Researcher: What surface does this binder cover on its target, the universal stress protein from Chloroflexota?

Modeller: A largely hydrophobic patch formed by helices and strands, with charged side chains along its edges.

Researcher: The target sequence is: MSWCKHHAGALPKEREMFRKLLVPLDGTDAAARALPYAVELARRFDAALVLVDVVPTRDTTLALAADIASGAMTDPALIAAEVSARETAARGYITAVAEELAAQGVQVAAVVAQGAEGRGVVDVARREGVDLIVMAAHGHGPLGRLVFGNVTEDVIHHSPAPVLVIPPRRGAERST

The starting design, a 77-residue minibinder, is: DLDEDEEAILALLSALKGIFEDNPDVDLLIGDNIEYGNFVQLYIERDDGEDVEEIFERSQKKFIKEVRRRRRRRRRR

Predicted complex (target, then binder):
């Protein structure tokens, strides 16, 4: 199905804008701050949510282990176990979130992708044809400016769709 | 009068206004003015003492002026 009509004549809610929203998650409460906004937007636009958690590849896991552990993590069995544990944790987490939202009547799908975090988000956004990405910011910098992490900046610069960035709550962010 | 990108952003701003009105303890920020696919994102931040209606009226006016200014600049090329 294509966008060949340019959607002229559609009502605001029926313009087919913001019909599929992508929410990057990583198992932290910080990333999950985007969910209430994404849910509300999905209800207002009658949209579906796609939740995505991007996990490192085996090659990335091995490289990180070699840097940190001075070779202690070079055992193939340990690397395989680490990769398996991270993938299992990601799948368990994102499925549980999706099930909770579905119980609230939200149309939602969960995706676990492999790759570099920002690129993986962009790849899923493009593949799923999402028309908005809703993601959390990391916090404010030394001068009170909103600070985007490397993942957020990478997504903003390469996203095929607009990116809505949810700030941390002012009171909650100040103590970290 | 408005193109698809302008209508989409205004619809998004309208939805965000509703979220602000329903959730008074929530801060909302949209990212920088990033041009991506001829799409301008506005930075919206709650100021002390400014109510939601004023924030969104200001943001809406700013967005429309910025989009039209950029459109005039492109046509001159």
């Amino acid at each position: 199905m294509s966008w060949c009509k340019h959607h002229a004549g559609a009502l605001p809610k029926e313009r087919e804008m913001f019909r599929k929203l992508l929410v990057p998650l990583d198992g932290t409460d910080a990333a999950a701050r985007a969910l209430p906004y994404a849910v509300e937007l999905a209800r207002r636009f009658d949209a579906a949510l796609v939740l995505v958690d991007v996990v490192p590849t085996r090659d990335t896991t091995l490289a990180l282990a070699a840097d940190i552990a001075s070779g202690a993590m070079t055992d193939p069995a340990l690397i395989a176990a680490e990769v398996s544990a991270r993938e299992t944790a990601a799948r368990g987490y994102i499925t549980a979130v999706a099930e909770e939202l579905a119980a609230q009547g939200v149309q939602v799908a969960a995706v676990v992708a492999q790759g570099a975090e920002g690129r993986g988000v962009v790849d899923v956004a493009r593949r799923e044809g999402v028309d908005l990405i809703v993601m959390a910011a990391h916090g404010h910098g030394p001068l009170g400016r909103l600070v985007f992490g490397n993942v957020t900046e990478d997504v903003i610069h390469h996203s095929p769709a607009p990116v809505l960035v949810i700030p941390p709550r002012r009171g909650a962010e100040r103590s970290t | 009068d408005l193109d698809e990108d302008e209508e989409a952003i205004l619809a998004l701003l309208s939805a965000l206004k509703g979220i602000f009105e329903d959730n008074p303890d929530v801060d909302l920020l949209i990212g920088d003015n990033i041009e991506y696919g001829n799409f301008v994102q506005l930075y919206i931040e709650r100021d002390d003492g400014e109510d939601v209606e004023e924030i969104f009226e200001r943001s809406q006016k700013k967005f429309i002026k910025e989009v039209r200014r950029r459109r005039r600049r492109r046509r001159r090329r």

Modeller: The binder's first helix lies against target M17, F18, Y37, L41 and F45, and the loop and strand that follow run past target P167, R169 and R170. All structures and binding outcomes here are computational estimates, and none has been measured. Each variant mutates the best binder so far, which we call the reference.

Researcher: I'm worried E7V+A8F+A15D might wreck binding. Should I be?

Modeller: Yes, binding is predicted to worsen. In the reference helix, E7 has no steady contact, A8 rests on target M17 and F18, and A15 on target F45. The variant has no reliable pose. A bulky ring or a charge may fit poorly where those alanines sit, but the mutations can't be judged separately.

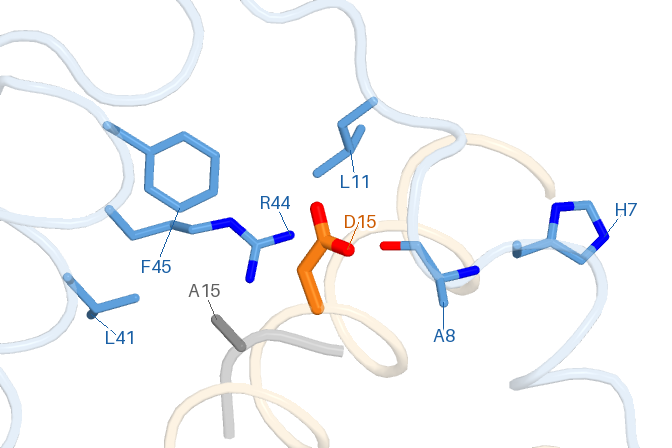
A15D near target L41, R44 and F45, with the old side chain gray, the new one orange and target residues blue. Dashes in these pictures mark polar contacts in a single prediction; the text counts only contacts that most of the models share.

Researcher: True or false: V26Q would boost affinity.

Modeller: True, predicted affinity rises sharply, and this becomes the reference. The loop valine only leans on target Y37. Glutamine keeps that contact, reaches target R169, and hydrogen-bonds to Y37 and the backbone of target P167. The pose shifts, and binder D25 gains a backbone hydrogen bond with target R170. The longer, polar side chain probably anchors the loop.

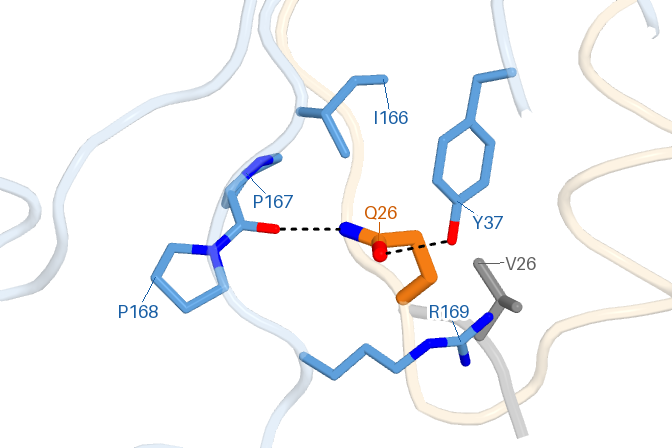
V26Q with target Y37, P167 and R169.

Researcher: Should D22L be considered a gain-of-binding variant?

Modeller: No, it loses a great deal of predicted binding. Neither residue at this helix position touches the target steadily, and binder A8 even regains a contact with target M17. The contacts don't explain the drop.

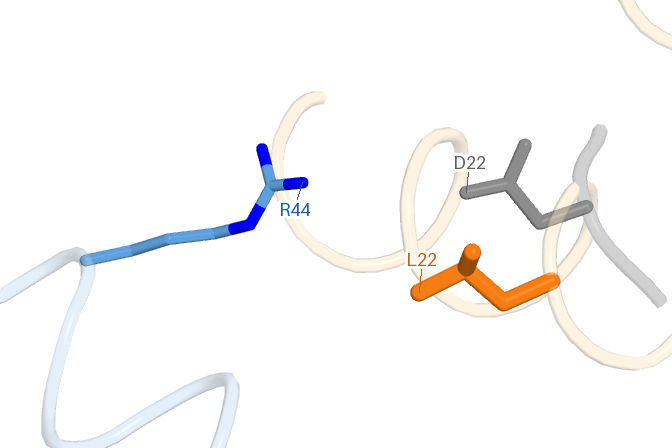
D22L near target R44.

Researcher: Should I worry about R46Q?

Modeller: Yes, modelled binding is much weaker. Both residues only graze target R170 from a loop, but the pose moves. Despite some new hydrophobic contacts, backbone hydrogen bonds are lost, from binder D25 to target R170 and from binder N33 to target H157. The harm may be indirect.

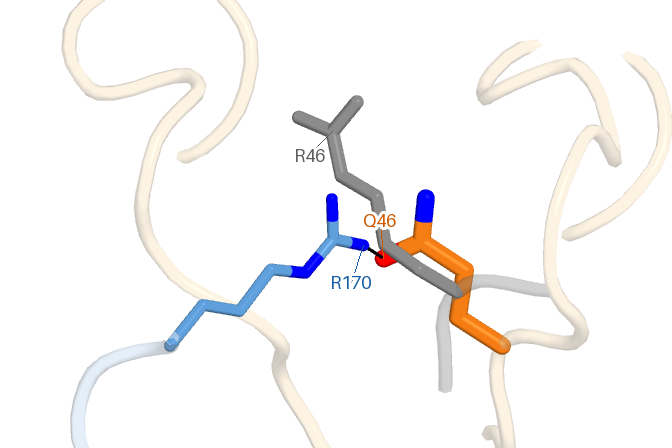
R46Q near target R170, with the old binder laid onto the new pose.

Researcher: True or false: I19F+G31S raises affinity.

Modeller: True, computed affinity goes up, and both mutations enter the reference. In the helix, F19 retains isoleucine's contacts with target Y37 and E40 but loses L41. In the first strand, S31 keeps glycine's backbone pairing with target V163 and adds contact with target I156. Serine may fill a small gap, though neither mutation can claim the credit alone.

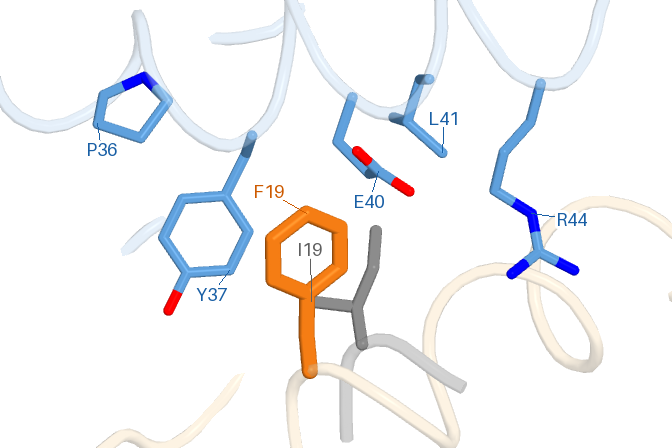
I19F with target Y37, E40 and L41.

Researcher: Does F19Y+Q26E count as a gain of binding?

Modeller: No, the predicted loss is large. Y19 adds contact with target P36. However, reference Q26 lies against target I166 and R169 and hydrogen-bonds to the P167 backbone, while E26 merely brushes target Y37. The pose shifts, and binder N23 and D25 lose their bonds to R169. Glutamate cannot donate glutamine's hydrogen bond, which may matter, although tyrosine could also contribute.

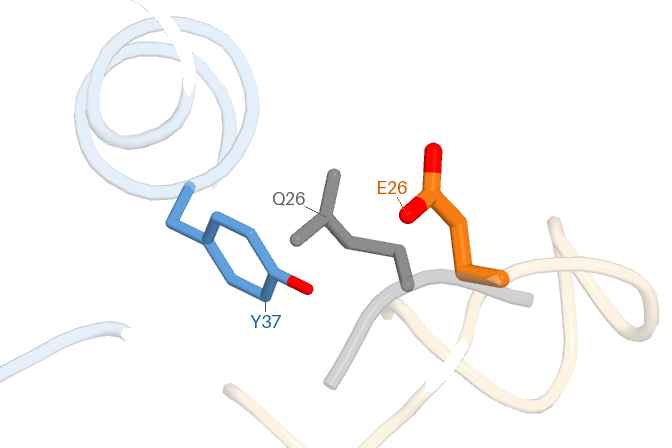
Q26E near target Y37, with the old binder laid onto the new pose.

Researcher: Could E4R+I9Y+Q26F damage binding?

Modeller: Yes, it is expected to weaken greatly. In the helix, R4 trades a glancing touch on target M17 for contact with target W3, and Y9 meets target P162 as isoleucine does. F26 lies against target P36, Y37 and R169 but cannot hydrogen-bond to P167. The pose moves, and binder N23 and P24 lose hydrogen bonds too. I suspect the loop has lost its anchor, but no mutation is isolated.

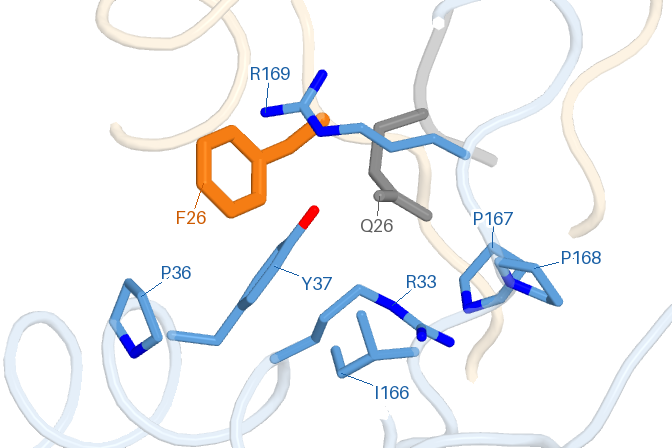
Q26F with target P36, Y37, P167 and R169.

Researcher: True or false: Q60K improves affinity.

Modeller: False; predicted affinity stays about level, so the reference stands. This position is in the second helix, where neither residue makes steady contact with the target.

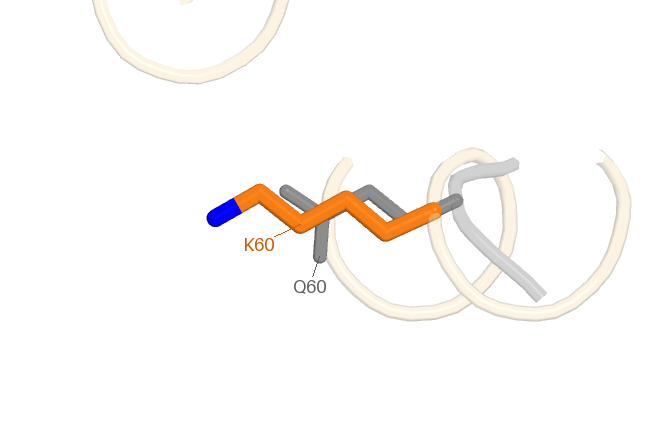
Q60K, with no target residue close enough to draw.

Researcher: Is A11S+S14M+N33F a gain-of-binding variant?

Modeller: No, it fares far worse in the prediction, with no trustworthy pose. In the reference, helix residue A11 sits on target F45, S14 skims target R44, and strand residue N33 skims target I156 through S159. Added polarity against F45 or added bulk at the edges might be responsible.

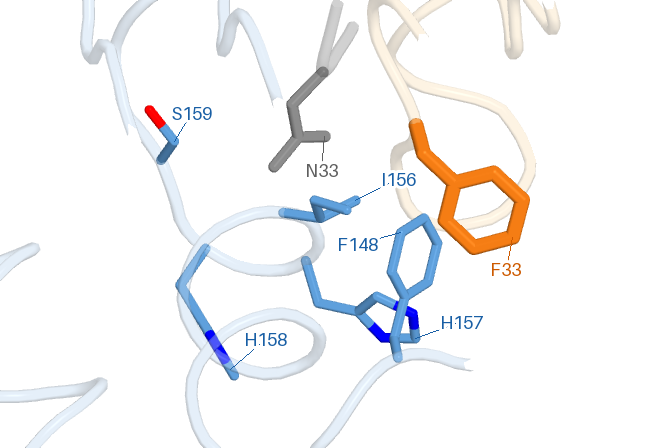
N33F near target I156, H157, H158 and S159, with the variant laid onto the earlier design's pose.

Researcher: Is S14D a risk to binding?

Modeller: No, it seems to leave modelled binding alone, and it isn't kept. Aspartate turns serine's faint contact with target R44 into a salt bridge. Such pairs often add little at an interface's edge, where water competes for both charges.

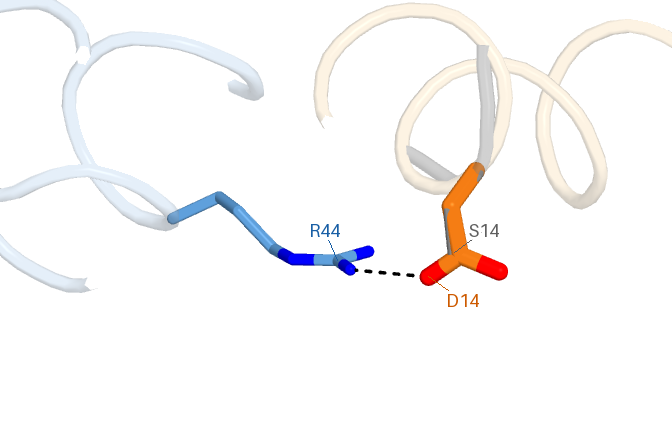
S14D with target R44.

Researcher: True or false: L12V+F39W strengthens binding.

Modeller: False; predicted affinity goes down. Helix residue L12 touches target F18, L41 and L132, and the shorter valine no longer reaches L132. In the second strand, W39 keeps phenylalanine's contact with target H157 but loses I156. Either loss of hydrophobic contact could account for it.

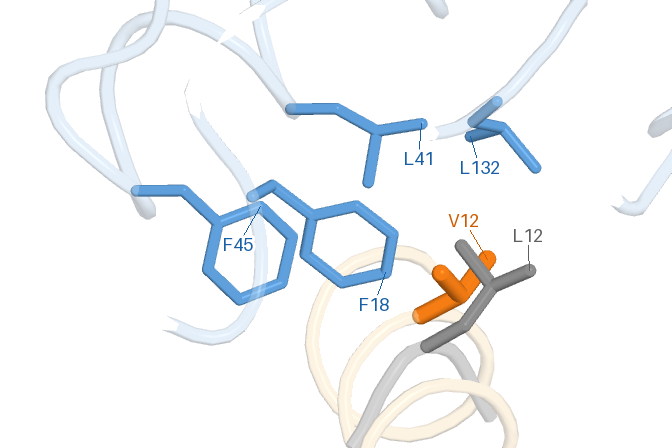
L12V with target F18, L41 and L132.

Researcher: Would you call L29V+F39V a gain of binding?

Modeller: No, it is computed to be roughly neutral, and the reference stays. V29 gives up leucine's side-chain contacts with target L146, F148 and V165 but keeps the backbone pairing with V165. V39 still touches target I156 and H157. These strand positions apparently tolerate smaller hydrophobic residues.

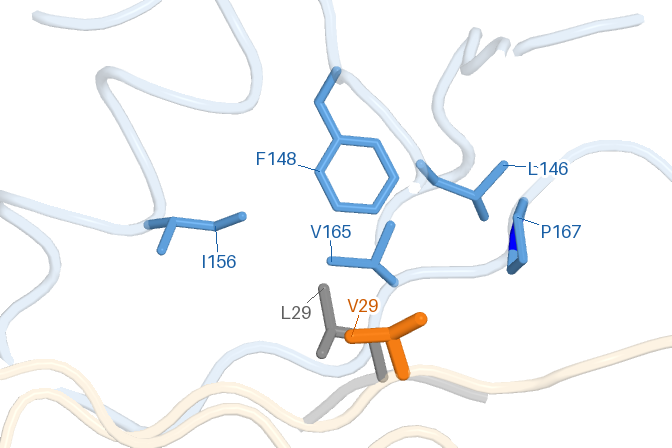
L29V with target L146, F148 and V165.

Researcher: Should L29H+Q41L+Y43D concern me?

Modeller: Yes, predicted binding falls steeply. H29 keeps target F148 and the V165 pairing but loses L146. In the second strand, L41 loses glutamine's light touch on target I156, and D43 loses tyrosine's contact with L146. The previous variant loses those L146 contacts harmlessly, so a likelier cause is polar groups beside a hydrophobic surface, or a disturbed binder sheet.

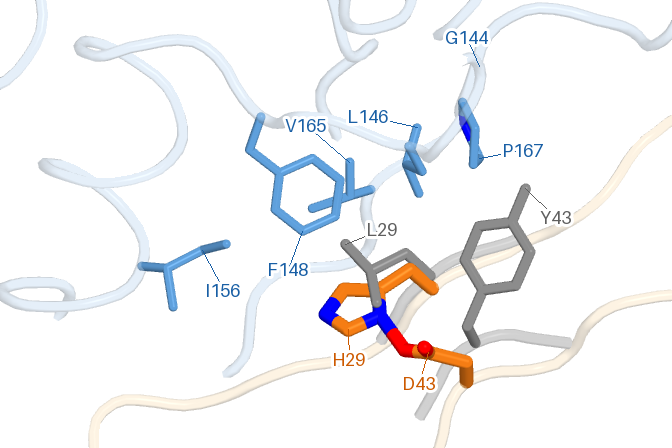
L29H+Y43D with target L146, F148 and V165.

Researcher: True or false: E7Q boosts affinity.

Modeller: False; expected affinity barely changes, and the mutation is dropped. Both side chains rest on target M17 from the first helix, a contact that apparently doesn't need the charge.

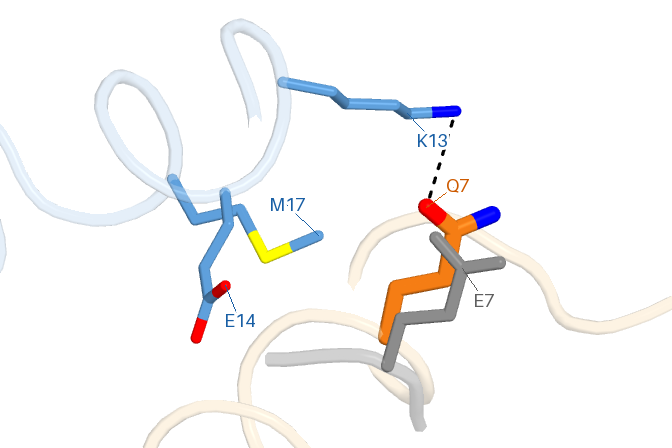
E7Q with target K13, E14 and M17.

Researcher: Does L16V+Q26R gain binding?

Modeller: No, the prediction is far worse and yields no dependable pose. Valine shortens a helix side chain that touches target L41 and L164, while arginine replaces the hydrogen-bonding glutamine with a positive charge near target R169. Either could be responsible.

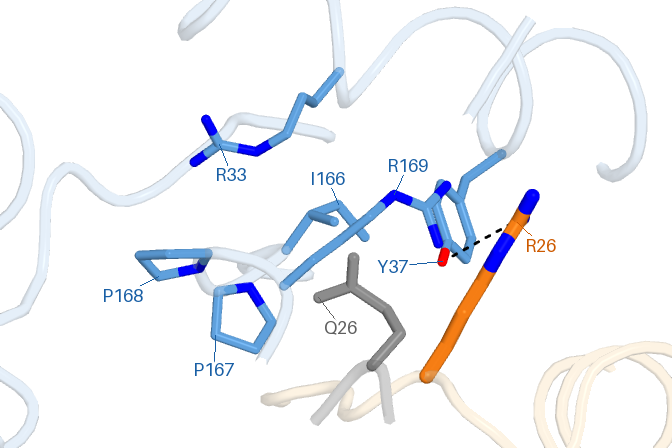
Q26R with target Y37, P167 and R169.

Researcher: I'm worried E4R+F19L+L28F might spoil binding. Should I be?

Modeller: No, it is predicted to enhance it, and this becomes the reference. R4, replacing a glutamate that grazes target M17, hydrogen-bonds to the target's E16 backbone, though it sits near the like charge of target R19. Binder L19 restores contact with target L41. In the first strand, F28 extends leucine's contact with target Y37 to L164 and I166, and binder E7 gains a salt bridge with target K13. Fuller hydrophobic packing plausibly helps, but the credit belongs to the set.

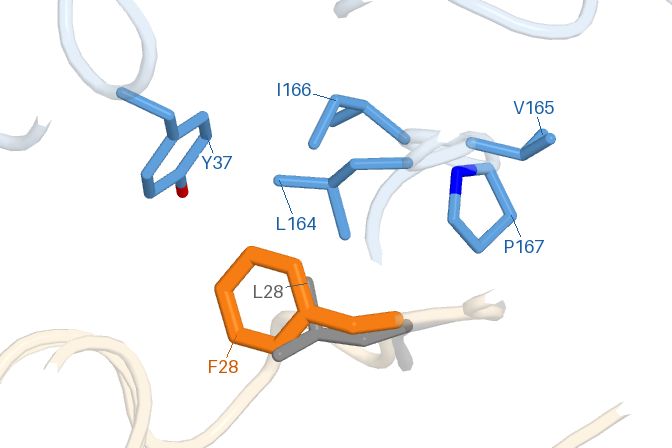
L28F with target Y37, L164 and I166.

Researcher: Which design is best overall?

Modeller: That one, carrying E4R+I19L+V26Q+L28F+G31S relative to the start. Its predicted binding is far better, and the modelled interface is confident.

Its sequence is: DLDRDEEAILALLSALKGLFEDNPDQDFLISDNIEYGNFVQLYIERDDGEDVEEIFERSQKKFIKEVRRRRRRRRRR

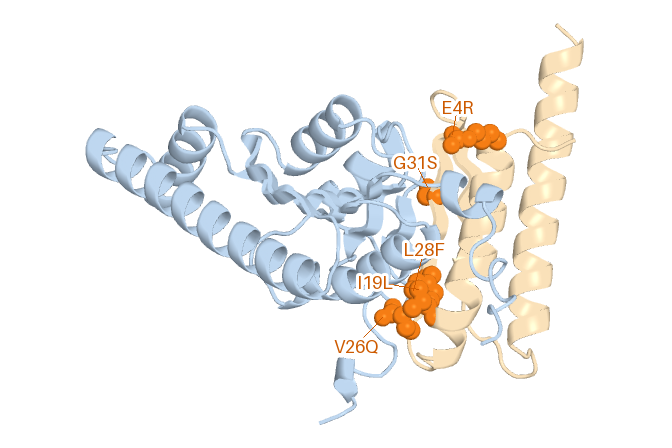
The final complex, with the target pale blue, the binder pale orange and side chains that differ from the start as orange spheres.

Researcher: So what does this target want from a binder?

Modeller: The predictions favor a hydrophobic helix face, with alanines at binder positions 8, 11 and 15 and leucines at 12, 16 and 19, covering target M17, F18, L41, F45 and L164. They favor glutamine at 26, hydrogen-bonding to target Y37 and P167, which is the only gain traced to a single mutation. Beside it, binder D25 and D27 pair with target R169 and R170. The strand carries phenylalanine at 28 and serine at 31, with backbone bonds to target V165 and V163, while 29 and 39 accept smaller hydrophobic residues.

They disfavor D22L and R46Q, despite little direct contact there. On evidence from combined mutations only, avoid replacing Q26, shortening L12 or L16, putting bulk or polarity on the helix alanines, or making the strands' hydrophobic contacts polar. An extra salt bridge at the edge brings no predicted gain by itself.